Designing a minibinder against a putative Nocardia phage-type endonuclease

Our target is a putative phage-type endonuclease from Nocardia: MKRPPAARRTMDAIRAATPPNQSTKDPVTSHTSQPINGCAVPLGRFRAGSPEWHTARTTGLGGSEIAAVLGLSPWESYWSLWHRKQNLLPPVRENLYMRMGSLFEPVIYDHYERELLPPDHTMTTGWTYRHIDRPWMIANPDGLIWNPDGDLVDGIEIKCAARDHQWGPEGTDAIPIYYKTQICWYCIVLGLDGMNLRVVFGVGDWRTYRYEPTAEDIDTLITAGADFMAALAARQPPNLDSHLMTYEAVRTLHPEIDGSTIQISADLADRWWTAQAEFATAERQLQHVRNELADTMGDAWRAQCGDQTLAWRQRPRGNGVPFLKSAPNPHHGSITEALPKG

We start from this 93-residue minibinder: MDEDNAVAALFENGSILIVDPEEPEATTEVNGKTLKLELNEDDDDDDYDSFSILDEDDEELITIDIEDVELDVVYAVEVEVDGESITAYVAVI

Backbone model:
Amino acid sequence: MKRPPAARRTMDAIRAATPPNQSTKDPVTSHTSQPINGCAVPLGRFRAGSPEWHTARTTGLGGSEIAAVLGLSPWESYWSLWHRKQNLLPPVRENLYMRMGSLFEPVIYDHYERELLPPDHTMTTGWTYRHIDRPWMIANPDGLIWNPDGDLVDGIEIKCAARDHQWGPEGTDAIPIYYKTQICWYCIVLGLDGMNLRVVFGVGDWRTYRYEPTAEDIDTLITAGADFMAALAARQPPNLDSHLMTYEAVRTLHPEIDGSTIQISADLADRWWTAQAEFATAERQLQHVRNELADTMGDAWRAQCGDQTLAWRQRPRGNGVPFLKSAPNPHHGSITEALPKG
Amino acid sequence: MDEDNAVAALFENGSILIVDPEEPEATTEVNGKTLKLELNEDDDDDDYDSFSILDEDDEELITIDIEDVELDVVYAVEVEVDGESITAYVAVI
């Protein structure tokens, strides 16, 4: 049964609504001639994904990209990022979840400003910054927080996540490592001691986390970023790596099948067959442990060791018997400790 | 709608609901009220042509035709539940 007309909205009212991502608030212009916190030079207001945004990022390396440089991104490898920066790959296409996060970011920003921001502070958004001494370091923070004296004192990064499996207790820095790298990058560019991360989980669970980078993590990012920028300038292609996104990028470079047969060296062929055999062995060993874990759990929902969740039992669609779902291994330590070995 | 598309709603309390043809309905609690986001099926096939926000009694508070909204655009809507106005931000993605 439909609600009485007073509870309905018309499409005209829906169309009249201003998209929440339309901020007209500018950084304090009275100090734009001086670097913010001695570090940050404002470059301009650019919408994410716009031509201006892309142009600004071609001069350097952004906070969402440094995880790839470090080998810590699940979405981009060092190899794929290098080739993308050389214009050898198409731009990254947003998946559904990335798109949802981008669309709702201004709504989450507005809620934070109204409900969590101290009343004597202000927030700004939509600006791109570079580091004054390292102009290849580019930052696009979701929000910056200014005290009553007009000083930049804090910032906020906004995320949407489906599940909290990679996230620790609220108020801590127990967040996914690739978000630590983004925040660390922003802290370097903006001269901040730390930043907040505001996350909305799909079940209506809103949390705020805080990360304050160590000097070691800062040095790690600066060094890795500088080395990457040098490799770009030298046009020195990186070696292939073990990242799935490197394979996907290579596929993109070779869209055609010319019908030829190529001879492969004995060394590469041996490594191909050996890796497959080792994978099959490792897969069997993992399945043995999965069987033991499942039997040990019985009807239990979750398996934990200390406070670390290992797995949980999940019912498939259609009310079948539960299966074991592996929890991700969260990287809640320092960025330096999380770096891949080799 | 396309089977790769979804409808998302973000409510003023921070709840997010996402629905698609495989999971065409979801619920959450806003200010102590149960709200549901639901995809509505086309009469003559397996496609969905509108979506609704409903109260705990399954009364439609608002229904929006998917063809009337621009893909990847967020719209603010207000619904009334027991005399209280609740803001929702909706999008087809």

The site is largely hydrophobic. Target helix residues Leu96, Met100, Leu103, Phe104 and Val107 form a surface beside strand residues Val200 and Trp206, while Arg9, Met11 and Ile14 offer another patch near the target's N terminus. The binder meets both mainly through its strands. Every structure and outcome we discuss is computed, and none has been measured.

Trial 1. We begin with Ile18→Met/Tyr89→Leu, and the predicted outcome is a less stable complex than the starting design forms. Originally, binder Ile18 on strand 2 rests against target Met100, and binder Tyr89 on strand 8 against target Val107. The variant cannot be placed reliably, and we cannot blame either mutation alone. The starting design remains the current lead.

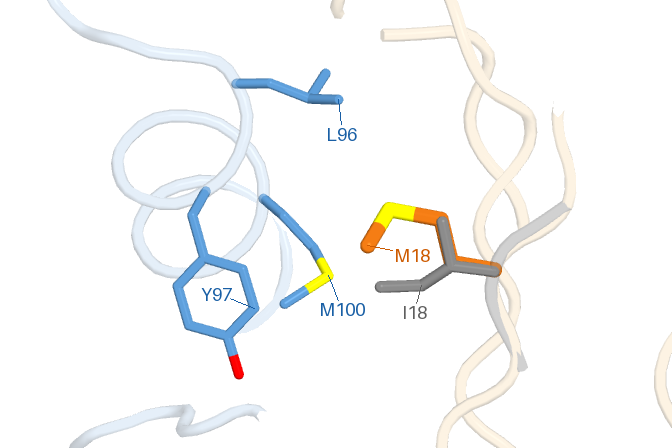
Ile18→Met is overlaid on the earlier pose near target Leu96, Tyr97 and Met100, with the old side chain gray, the new one orange and target residues blue. Dashes in these pictures mark polar contacts in a single prediction; the description keeps to bonds found in a majority of the models.

Trial 2. Once Leu10→His is made, the modelled interaction is undermined. Binder Leu10, on strand 1, nestles against target Phe104 and Val107, whereas the histidine variant has no dependable pose. A polar ring probably suits this greasy patch poorly.

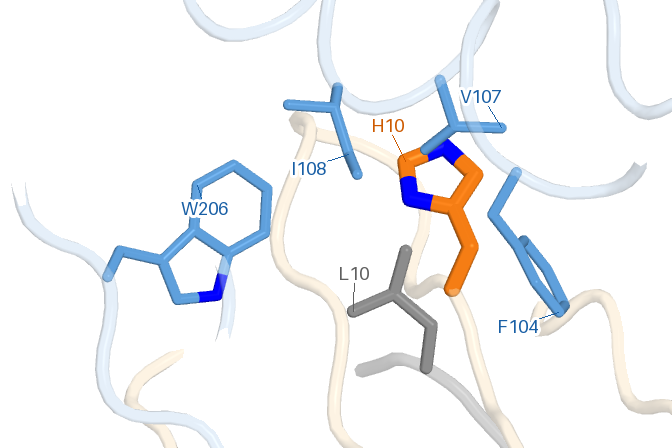
Leu10→His is shown with target Phe104, Val107, Ile108 and Trp206.

Trial 3. From what the model says, Gly14→Leu likely diminishes binding. Binder Gly14, on strand 2, hydrogen-bonds through its backbone to target Trp206. With leucine the placement becomes uncertain, perhaps because there is little room for a side chain.

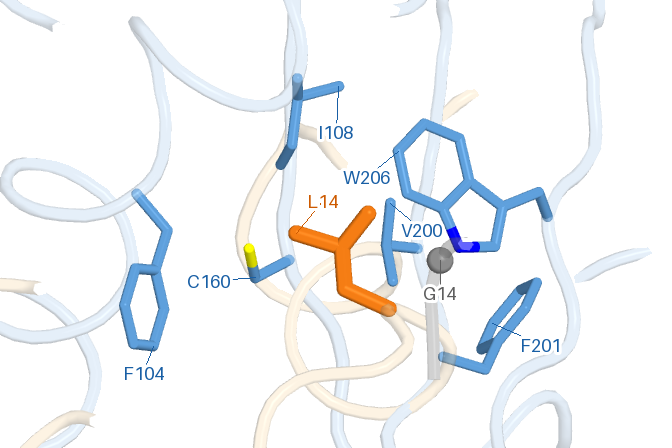
Gly14→Leu is overlaid on the earlier pose near target Phe104, Val200 and Trp206.

Trial 4. According to the prediction, the Ala9→Trp variant binds about as well as the current lead. Either residue on strand 1 only grazes target Phe104, so the large ring seems to add little. Elsewhere, binder Thr63 gains contact with target Arg8, binder Asp65 forms a salt bridge to that arginine, and binder Tyr75 reaches target Met11. These gains bring no clear benefit, and Ala9 stays.

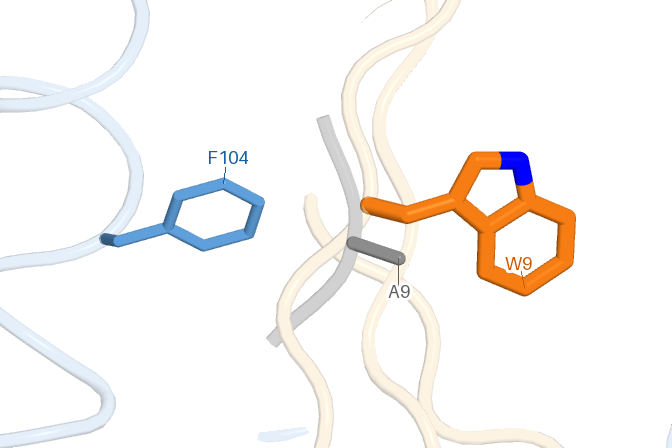
Ala9→Trp is shown beside target Phe104.

Trial 5. Ile16→Val/Glu80→Asn is predicted to destabilize the complex. Binder Ile16, on strand 2, fits against target Met100, Val200 and Gly202, while binder Glu80, on strand 7, makes no lasting contact. The variant's pose is unresolved. Trimming a carbon from Ile16 is the likelier cause, though the pair cannot prove it.

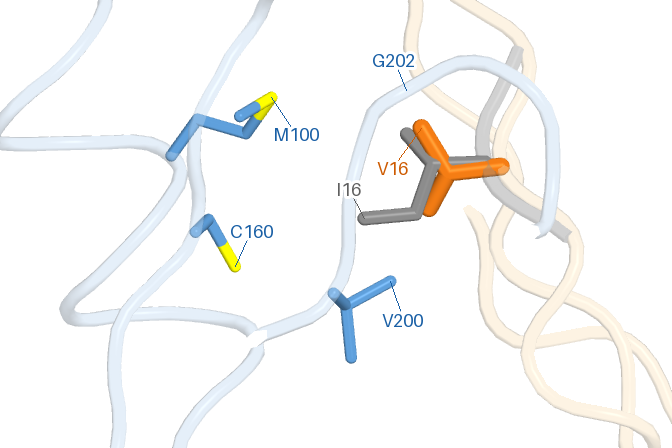
Ile16→Val is overlaid on the earlier pose near target Met100, Val200 and Gly202.

Trial 6. With Leu10→Gln/Glu60→Arg in place, the computed interaction weakens. Binder Glu60, in a loop, only brushes target Arg3, whereas binder Leu10 covers target Phe104 and Val107. We get no trustworthy new contacts, but the loss fits the histidine result: position 10 seems to dislike polarity.

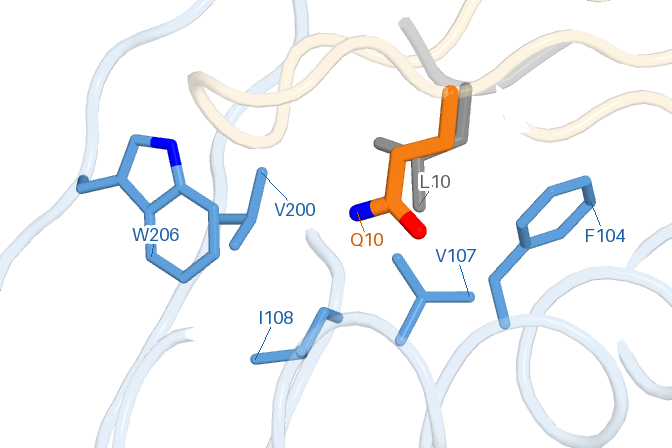
Leu10→Gln is shown with target Phe104, Val107 and Trp206.

Trial 7. The model suggests that Ser15→Ala greatly enhances binding. On binder strand 2, serine lightly contacts target Gly204 and Trp206, while alanine skims target Phe201 through Gly204. The gains appear in its neighbours: the backbones of binder Asn13 and Ile16 now hydrogen-bond to those of target Asp205 and Gly202, and the backbone of binder Glu12 bonds to target Trp206. Removing the hydroxyl plausibly lets the two chains settle together. We carry Ala15 forward.

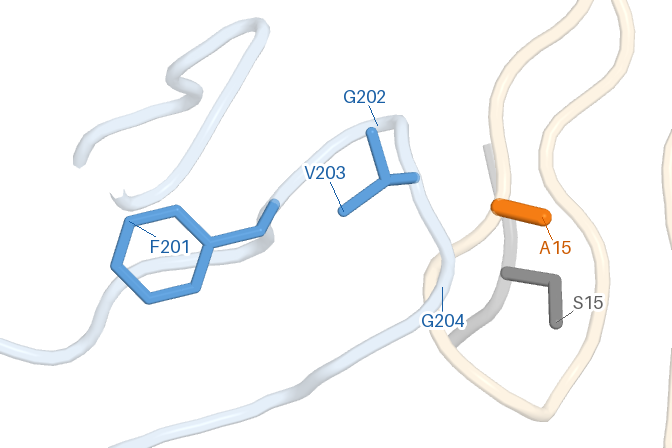
Ser15→Ala is shown with target Phe201, Gly202, Val203 and Gly204.

Trial 8. The Ala15→Asn/Ile16→Val variant is predicted to bind far worse than the current lead. It enlarges the residue facing target Phe201 through Gly204 and shortens the one against target Met100 and Val200. No convincing pose emerges, and either mutation could be disturbing the backbone pairing.

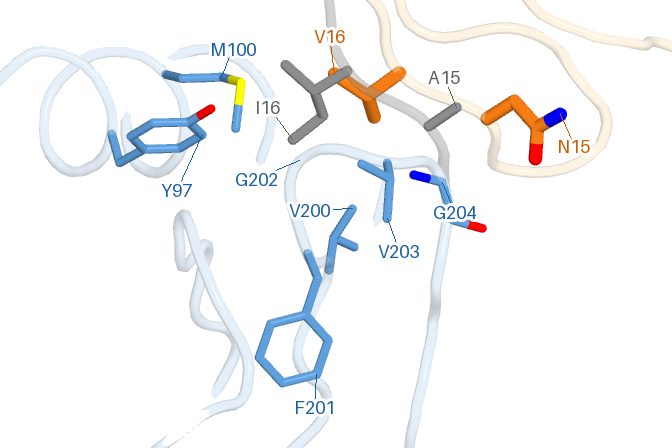
Ala15→Asn/Ile16→Val is shown with target Met100 and Val200 through Gly204.

Trial 9. Glu12→Tyr leaves the predicted stability of the complex essentially unchanged. In this binder loop, glutamate bonds through its backbone to target Trp206; tyrosine instead leans on target His111 and hydrogen-bonds to target Arg114 and Glu115. Binder Leu10 and Gly14 pick up target Trp206, but binder Asn13 exchanges its backbone pairing with target Asp205 for a bond to His111. Gains and losses apparently cancel, and we keep Glu12.

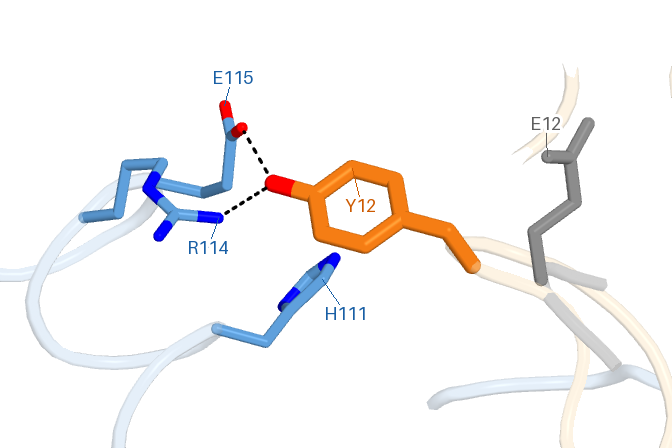
Glu12→Tyr is shown with target His111, Arg114 and Glu115.

Trial 10. Once Ala15→Asn is made by itself, the modelled interaction is severely undermined. Alanine's light contact with target Phe201 through Gly204 gives way to an uncertain placement. So asparagine is damaging even without Val16, probably because its amide is too large or polar for this spot.

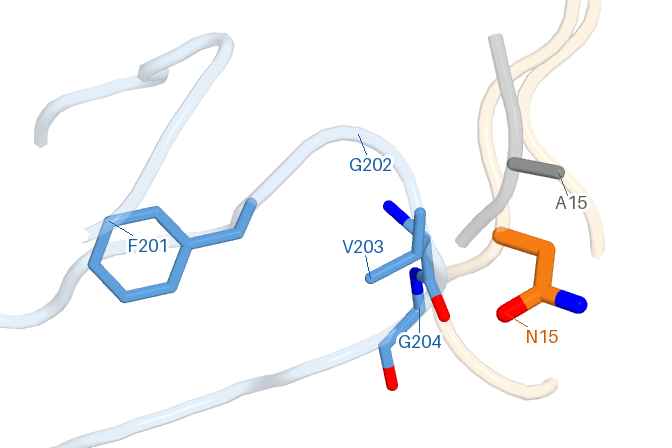
Ala15→Asn is shown with target Phe201 through Gly204.

Trial 11. Going by the model, Ala76→Glu likely enhances binding. On binder strand 7, alanine sits against target Ile14, while glutamate only brushes target Ile14 and Ala17. Target Met11 also changes partners, from binder Ile64 to Asp68. These contacts do not readily explain the gain, but Glu76 joins Ala15 in the current lead.

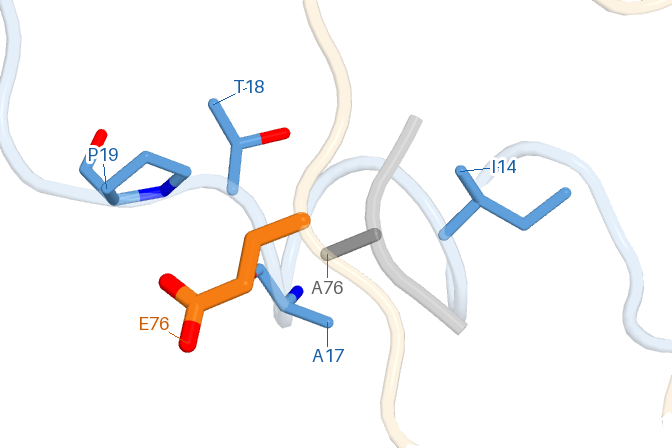
Ala76→Glu is shown with target Ile14, Ala17, Thr18 and Pro19.

Trial 12. According to the prediction, the Asn13→Leu variant binds far worse than the current lead. Binder Asn13 pairs its backbone with that of target Asp205, and with leucine we lose any reliable pose. Asparagine readily adopts turn conformations that leucine disfavors, so it may be shaping this loop.

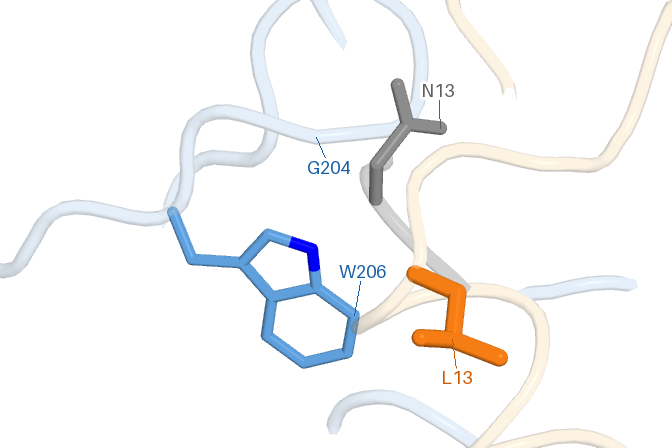
Asn13→Leu is shown with target Gly204 and Trp206.

Trial 13. For Ala15→Tyr, the computed outcome is a much less stable complex. Alanine lies alongside target Phe201 through Gly204, but the tyrosine variant cannot be positioned with confidence. Its bulky ring presumably crowds that stretch.

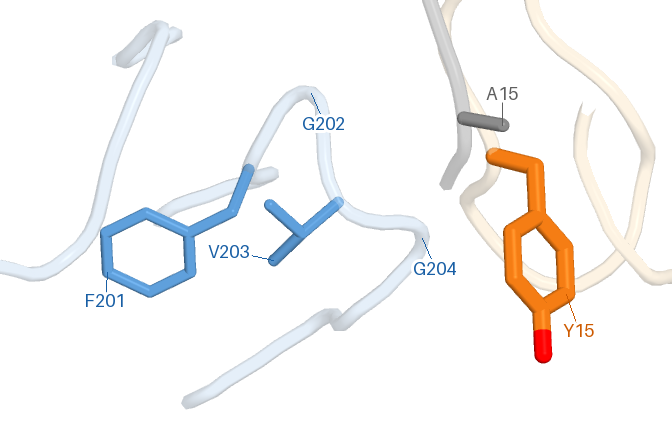
Ala15→Tyr is shown with target Phe201 through Gly204.

Trial 14. After Leu10→Tyr/Glu12→Val, the predicted interaction is sharply weakened. In the current lead, binder Leu10 contacts target Phe104, and the backbone of binder Glu12 bonds to target Trp206; the variant's contacts are unclear. Tyrosine may overfill the patch, or branched valine may strain the loop, and we cannot separate the two.

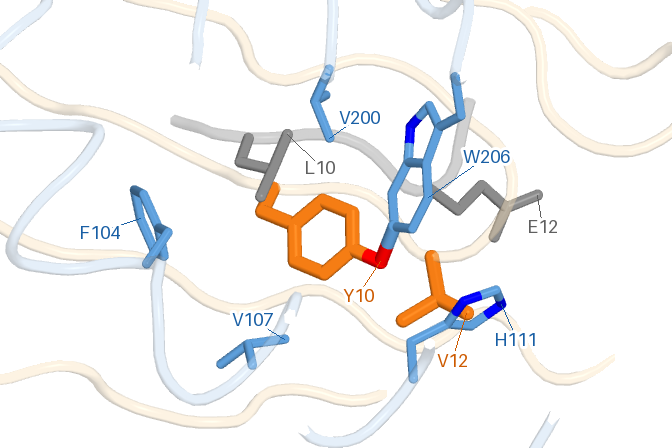
Leu10→Tyr/Glu12→Val is shown with target Phe104, Val107, His111 and Trp206.

Trial 15. From what the model says, Ala15→Lys/Ile64→Ala likely diminishes binding a great deal. Lysine lies against target Gly204 and hydrogen-bonds to its backbone, but the binder shifts, and the backbone bonds gained in trial 7 disappear. New contacts from binder Leu10 and Gly14 evidently do not compensate. On binder strand 6, alanine also retains little of isoleucine's contact with target Ile14, so both mutations may contribute.

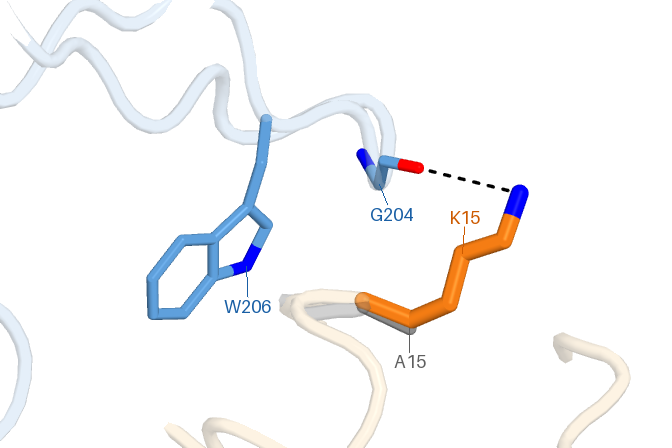
Ala15→Lys is shown near target Gly204 and Trp206, with the old binder overlaid on the new pose.

Trial 16. The Ile18→Met/Tyr89→His variant is predicted to bind better than the current lead. Binder Ile18 here contacts only target Leu96, whereas the longer, flexible methionine spans target Leu96, Tyr97 and Met100. Binder His89 keeps tyrosine's contact with target Val107, and binder Ala8 and Leu10 gain target Met100 and Val107, respectively. We keep both mutations but credit neither alone. Recall that Met18 was part of a loss in trial 1, so its partner at position 89 or the intervening mutations probably matter.

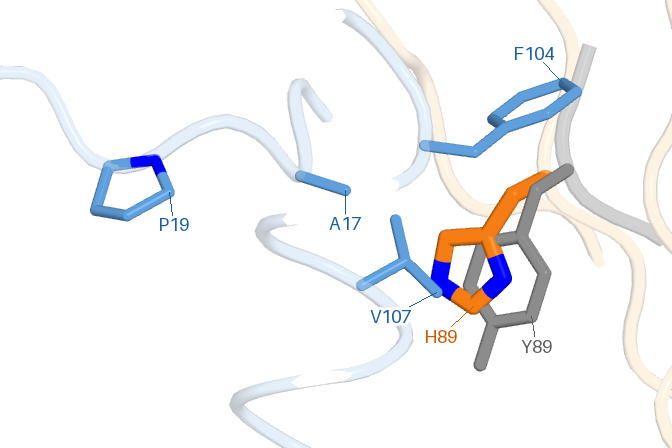
Tyr89→His is shown with target Ala17, Pro19, Phe104 and Val107.

The best design overall carries Ser15→Ala/Ile18→Met/Ala76→Glu/Tyr89→His and is predicted to bind far better than the start, with a confidently modelled interface: MDEDNAVAALFENGAILMVDPEEPEATTEVNGKTLKLELNEDDDDDDYDSFSILDEDDEELITIDIEDVELDVVYEVEVEVDGESITAHVAVI

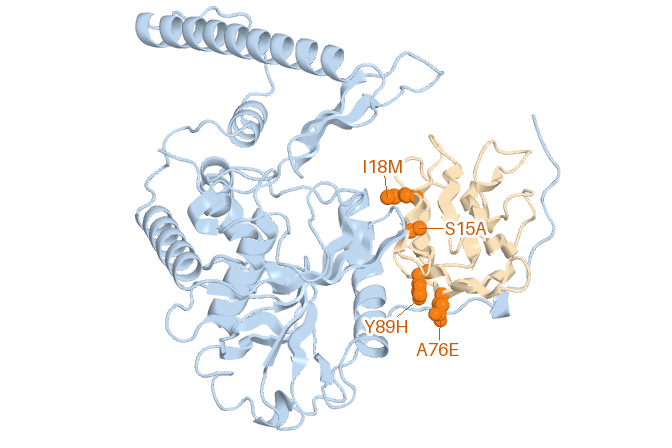
The final complex has the target in pale blue and the binder in pale orange, with side chains that differ from the start as orange spheres.

So what does this target want? The predictions favor a hydrophobic binder face, with Ala8, Leu10, Ile16, Met18, Val74 and Ile93 covering the target helix from Leu96 to Val107. Met18 is favored in company with a histidine ring at position 89. They also favor backbone pairing from binder Asn13 and Ile16 to target Asp205 and Gly202, with a small, nonpolar alanine at position 15.

Toward the target's N terminus, binder Ile62, Ile64 and Tyr75 supply large side chains for packing, while Val74 and Glu76 add backbone hydrogen bonds. Acidic binder residues Asp65 and Asp72 form salt bridges with target Arg8 and Arg99.

The predictions argue against polar residues at binder position 10, larger or polar ones at 15, and leucine at 13 or 14. Shortening Ile16 or Ile64 also looks risky, although we see those mutations only in combination with others.